# An antibody Fv against Rhodocytophaga arsenate reductase

The target is an arsenate reductase from Rhodocytophaga. Its site combines exposed strands, flanking helices and the N-terminus.

Target sequence: MDFNKDTVLIIYKGNSRSDKEGYGYASALKPHVHDIDVTKEPLTSTQIKEIADKLGVDVEALVDKESDIYKEEYTGMSFDASNWLNILSQKPGLLRTPIIFDGENGHIFESGRDVIKYGTTQKGM

Starting Fv: VH: EVQLQESGPSLVKPSQTLSLTCSVTGDSADYAAWNWIRKFPGNKLEYMGYINLFGYTFYNPSLKSRISITRDTSKNQYYLQLNSVTTEDTATYYCARTENLENKRYWGQGTTLTVSS VL: DVLMTQTPLSLPVSLGDQASISCRSSQSLSALLDNTYFEWYLQKPGQSPKLLIYKVSFRSSGVPDRFSGSGSGTDFTLKISRVEAEDLGVYYCFQRTSRFITFGAGTKLELK

Co-folded model of the target and the binder:
Amino acid sequence: MDFNKDTVLIIYKGNSRSDKEGYGYASALKPHVHDIDVTKEPLTSTQIKEIADKLGVDVEALVDKESDIYKEEYTGMSFDASNWLNILSQKPGLLRTPIIFDGENGHIFESGRDVIKYGTTQKGM
Amino acid sequence: EVQLQESGPSLVKPSQTLSLTCSVTGDSADYAAWNWIRKFPGNKLEYMGYINLFGYTFYNPSLKSRISITRDTSKNQYYLQLNSVTTEDTATYYCARTENLENKRYWGQGTTLTVSS
Amino acid sequence: DVLMTQTPLSLPVSLGDQASISCRSSQSLSALLDNTYFEWYLQKPGQSPKLLIYKVSFRSSGVPDRFSGSGSGTDFTLKISRVEAEDLGVYYCFQRTSRFITFGAGTKLELK
């Protein structure tokens, strides 16, 4: 049995009610649940780069431009990938969450409730 | 607050099935699993298996042919069955609830079960 | 199967000493994003096991900062900077991968 095929990885903010709701739905996707609460376990720049690569997106796509931090400090600014990696590693509140790896397939959701739509698609519902 | 209590016989004869109950009070909405762990004489711990919130089970491969973990959610009880016991199954048996969101672990006090003729 | 080898099996100390316990796994425990489900437990006499450290290095709630965990891959260490009487007991390393969930054999921390 492959380690990744039976595991869901949930990357979330532990202080977010929406993310915790998504956690609940995501935890039903696989027998084994792995998680990263980015508010307690800050991601390194290397980890953030790996997330972007596995999602097939630029690092900037991981930035939550609807967050208060972004609106207050970063609106209208443009940075390269290296700068965004550093910023995201230091300010987890800027990371788009939840991010869910159902096996090796990664997905970014706008809210925890959007995980329901993903779960329904996976079960044919 | 979540509390767990193991119950069942303290003595079972070889070749019989041991059956233990974990009674749980308190709940949360968080993802959780209910685990069975045993401690042998000499302080070795062995992880036996779990049943999670959704009814999925995991069993230690060394026990897979003999172990069954089930539940009754209406009673908030979780059950361990171990078939065909030998004296090597003599141990203190614990149930434990693991909650992931805040990395909480709740253990029962354990119940000692002896397998003897 | 994943074997967890703890050393030493018995660790006599004086109060105030630094203590170090090693745990080696037979396989790498790194998962996606180097996420590593490795834990340390302490069982004091007459009590159930208690989580000290989760995910290699994070202290569980209420665990004093004299406890620290480190490691990666196959090699993991628990350190106690100044042993106190309440720290005596048996320490277990523990891992949970998708296929195997195993404890180490335990290290008894005891007074000289």

All structures and binding effects here come from computation, not experiment. Numbering runs sequentially along each chain, without an antibody scheme. Binder residues are marked VH or VL; unmarked residues belong to the target. Each variant is built on, and compared with, the best design so far, the incumbent.

## CDR-H1 and the contacts around D35

We begin with VH Y31->M / VL T97->D. The tyrosine only grazes S27, and the threonine has no persistent target contact. The variant is predicted to bind much worse. It cannot be placed reliably on the target, and the sparse original contacts do not explain why.

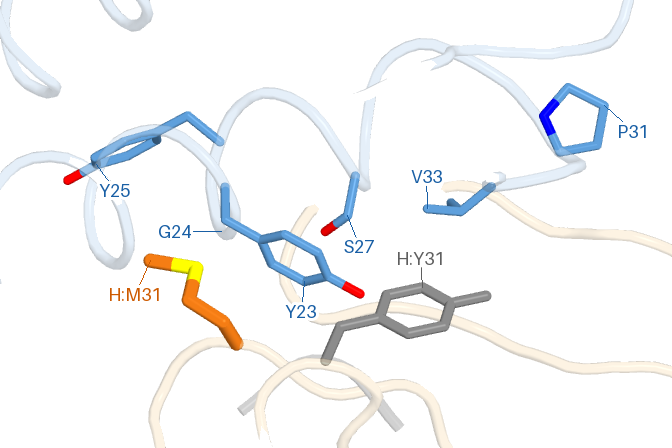
VH Y31->M near target Y23, G24 and S27, with the old side chain gray, the new one orange and target residues blue. Only one of the repeated predictions is pictured each time, with dashes for its possible hydrogen bonds; a bond that most other predictions lack is treated as absent in the text.

In VH E102->R / VL Y37->K, the glutamate lies at the fringe of K40, while the tyrosine rests on H34 and hydrogen-bonds to the side chain and backbone of D35. The modelled interaction gets far weaker, with no dependable pose. Lysine may be unable to replace the ring's packing, or arginine may be repelled by K40.

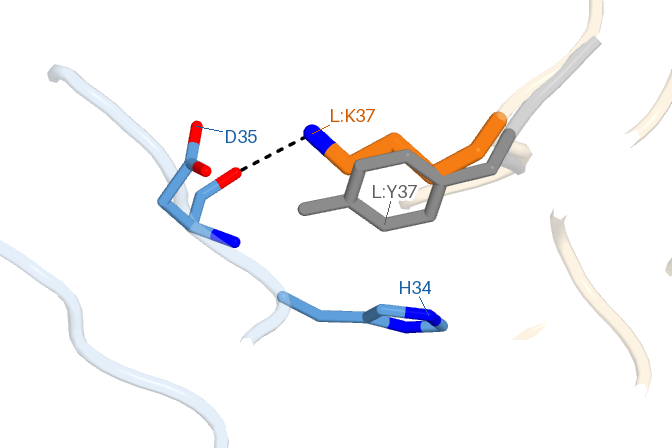
VL Y37->K with target H34 and D35.

## CDR-L3 and its light-chain neighbours

VL S98->Y replaces a serine that touches F3 and H32 and hydrogen-bonds to both. This change is expected to enhance affinity, and the variant becomes the incumbent. The tyrosine lies against F3, while the backbone of VL R96 now bonds to H32, and that of VL T97 to H32 and H34. Aromatic packing and a resettled loop probably outweigh the serine's lost bonds.

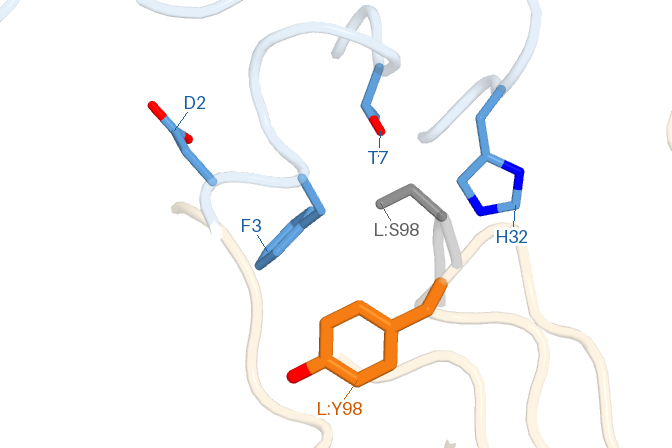
VL S98->Y with target D2, F3, T7 and H32.

Next comes VL K55->N / VL T97->H. The lysine forms salt bridges with D35 and E41 and bonds to the D35 backbone; the threonine makes its new backbone bonds. The result is a much poorer predicted binder, with an uncertain placement. Removing a positive charge from this acidic patch is a plausible cause, though histidine could also disturb CDR-L3.

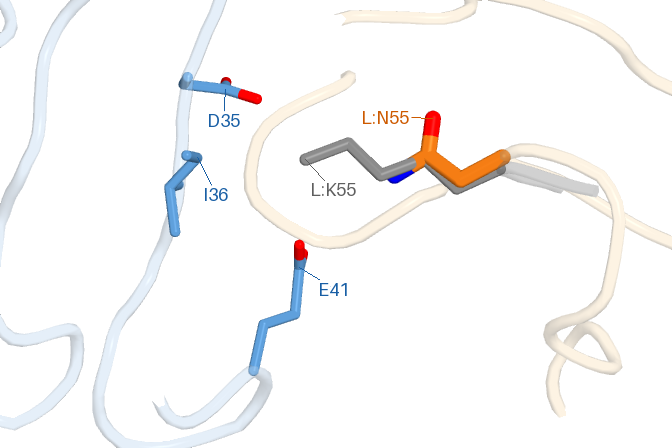
VL K55->N, overlaid on the incumbent's pose, with target D35, I36 and E41.

VL Y98->E exchanges the ring on F3 for a carboxylate. It is predicted to be harmful. Glutamate hydrogen-bonds to N4 and T7 but leaves F3, and the bonds from VL R96 and VL T97 to H32 disappear, as does that from VH Y50 to P31. The new polar contacts apparently cannot substitute for the ring.

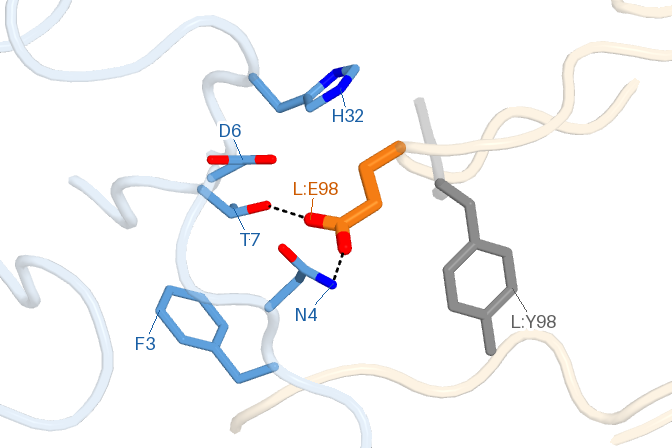
VL Y98->E with target F3, N4, T7 and H32.

In VL L32->F / VL I101->F, the leucine sits against L9, K54 and target F101, and the isoleucine makes no lasting contact. The variant is predicted to bind better, so both changes are carried forward. VL F32 keeps the leucine's partners and takes over E50 from VL L33. VL F101 reaches H32, although VL R96 loses its bond there. Either ring, or both, may help by covering more surface.

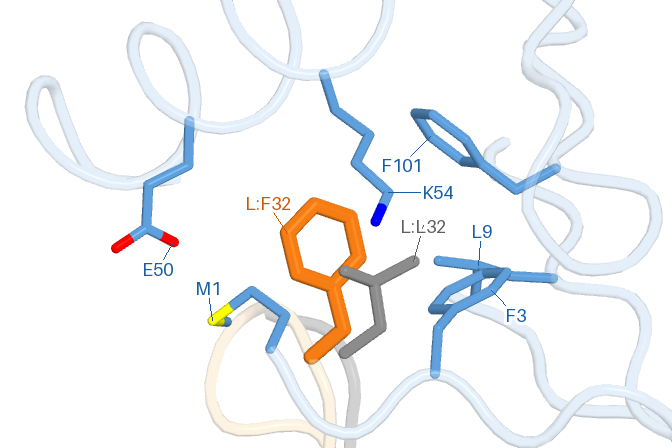
VL L32->F with target L9, E50, K54 and F101.

VL F32->W / VL R96->A enlarges that CDR-L1 ring and trims an arginine that only brushes H32 and H34. Predicted affinity falls sharply. Tryptophan adds I51 to the existing partners and alanine stays peripheral, but the VL T97 bond to H32 is lost. The indole may be too bulky, or the arginine may support the shape of its loop.

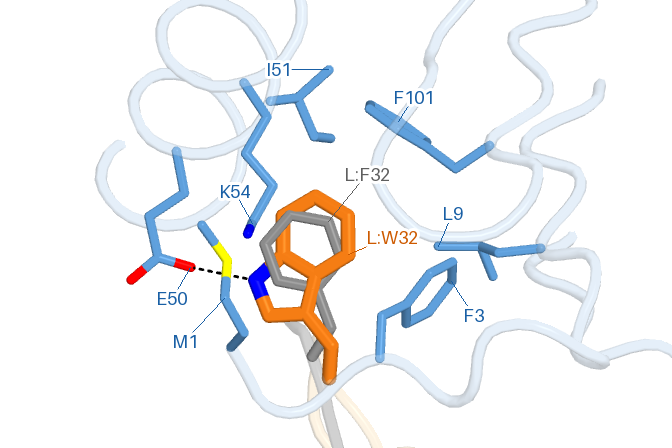
VL F32->W with target L9, E50, I51, K54 and F101.

## CDR-H2 and the light-chain loops

Consider VH Y56->L / VL R99->S. The tyrosine covers A28, K30 and P31 and bonds to the A28 backbone; the arginine touches H32 and forms a salt bridge with D6. The modelled interaction gets weaker. Leucine preserves the packing without the hydrogen bond, serine bonds to N4 instead of pairing with D6, and VL T97 again releases H32. A new bond from VH N52 to S27 seemingly fails to compensate.

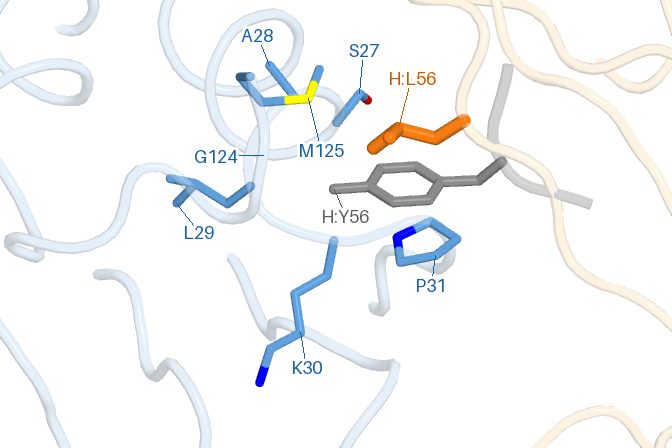
VH Y56->L with target A28, K30 and P31.

VL T97->S / VL R99->I alters the threonine bonded to H32 and H34, along with the same arginine. This pair is expected to reduce affinity. Isoleucine still touches D6 and H32 but cannot form a salt bridge, and serine retains only a glancing contact with H34. Since the threonine's bonds come from its backbone, its branched side chain may matter by holding the loop in position.

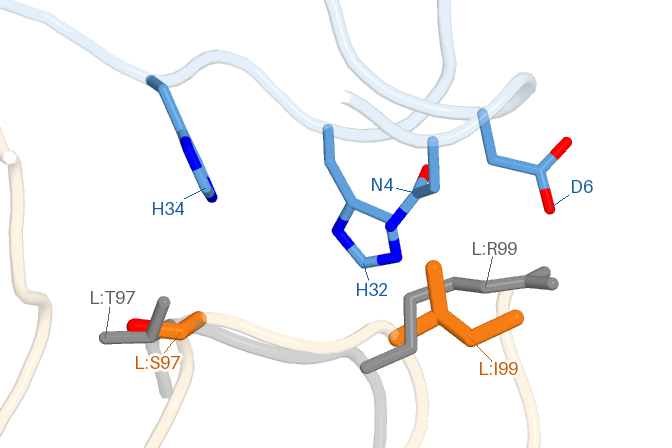
VL T97->S / VL R99->I with target N4, D6, H32 and H34.

VH Y50->Q / VL K55->I removes a tyrosine bonded to the P31 backbone and the lysine bridging D35 and E41. The variant is predicted to bind far worse, and no trustworthy pose emerges. As with asparagine, an uncharged residue at VL 55 would leave the acids without their partner, but the tyrosine's loss may also contribute.

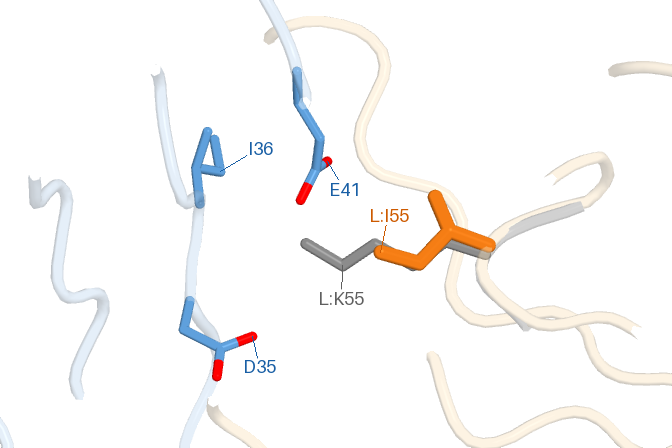
VL K55->I, overlaid on the incumbent's pose, with target D35, I36 and E41.

VL R96->T changes only the arginine that skims H32 and H34. It gives a poorer predicted binder. Threonine gains backbone bonds to both histidines, yet VL T97 loses its bond to H32 and VL Y37 its bond to the D35 side chain. A residue with little direct contact can thus matter, probably by positioning its neighbours.

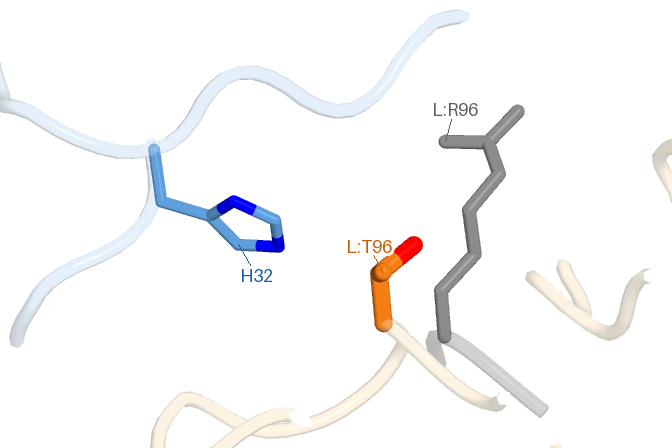
VL R96->T with target H32.

In VH Y56->S / VL L33->R, the tyrosine is the one spanning A28, K30 and P31. The leucine nestles among I36, Q47 and I51, with a backbone bond to Q47. A large drop in affinity is predicted, and the binding mode becomes uncertain. Serine presumably covers too little surface, while arginine would bring charge into a largely nonpolar patch; their effects cannot be separated.

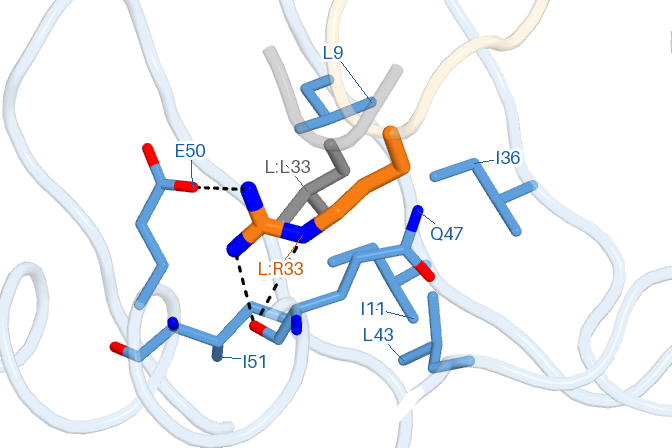
VL L33->R with target I36, Q47, E50 and I51.

## The Y23 helix and the H32–D35 strand

VH F54->W / VH N100->R replaces a phenylalanine lying on S27 and A28 and an asparagine that touches and hydrogen-bonds to Y23. The modelled interaction gets stronger, making this the incumbent. Tryptophan keeps the packing and adds a hydrogen bond to S27. Arginine retains Y23, reaches V33 and its backbone, and forms a salt bridge with D35. Elsewhere, VH Y31 meets Y23, VH F58 meets M1, and VL N35 bonds to H34. Both changes add polar contacts while preserving existing ones, which may explain their joint benefit.

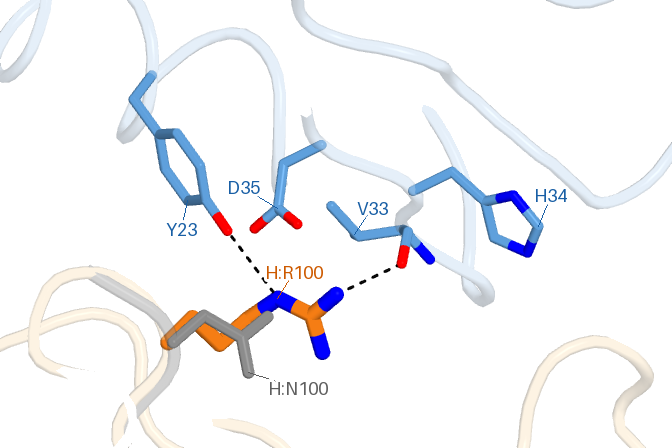
VH N100->R with target Y23, V33, H34 and D35.

VL R96->T / VL T97->S changes the arginine now grazing H32 and the threonine bonded to H32 and H34. The combination is predicted to be very harmful. VL T96 makes a backbone bond to H34, but VL S97 loses the threonine's bonds. VH Y50 and VH W54 gain contacts, while VH R100 loses its packing against Y23 and V33, and VH F58 leaves M1. This suggests that altering CDR-L3 shifts the heavy chain's fit too.

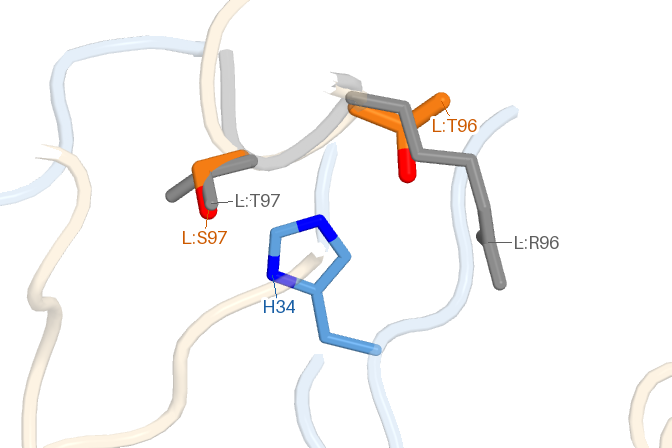
VL R96->T / VL T97->S with target H34.

## The assembled interface

The best design carries VH F54->W / VH N100->R / VL L32->F / VL S98->Y / VL I101->F. It is predicted to bind far better than the starting Fv, with a confidently modelled interface.

Final Fv: VH: EVQLQESGPSLVKPSQTLSLTCSVTGDSADYAAWNWIRKFPGNKLEYMGYINLWGYTFYNPSLKSRISITRDTSKNQYYLQLNSVTTEDTATYYCARTERLENKRYWGQGTTLTVSS VL: DVLMTQTPLSLPVSLGDQASISCRSSQSLSAFLDNTYFEWYLQKPGQSPKLLIYKVSFRSSGVPDRFSGSGSGTDFTLKISRVEAEDLGVYYCFQRTYRFFTFGAGTKLELK

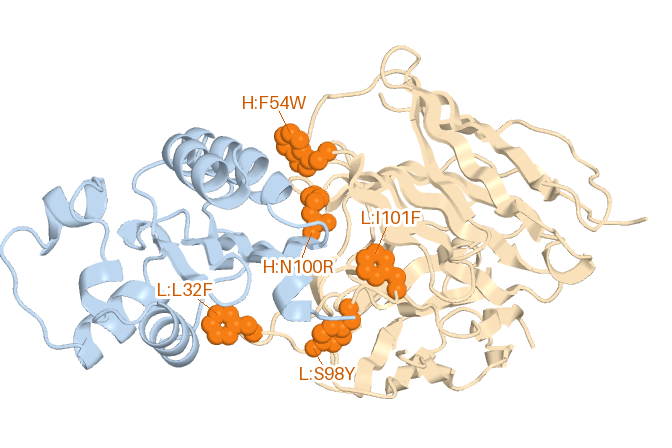
The final complex, with the target pale blue, the binder pale orange and side chains that differ from the start as orange spheres.

The predictions favor positive charges facing the target's acids: VL K55 at D35 and E41, VH R100 at D35, and VL R99 at D6. They favor aromatic rings at VL 98 against F3, VL 32 against L9 and target F101, and VL 101 against H32. Rings that also hydrogen-bond suit VL 37 and VH 50, 54 and 56, while leucine suits VL 33 beside I36 and I51. Many of these preferences rest on paired changes, so individual contributions remain uncertain.

The predictions also favor keeping VL R96 and VL T97, which appear to align CDR-L3 with H32 and H34. They argue against neutralizing the salt bridges, placing charge at VL 33 or VL 98, and accepting a new contact at the cost of the established bonds along that strand.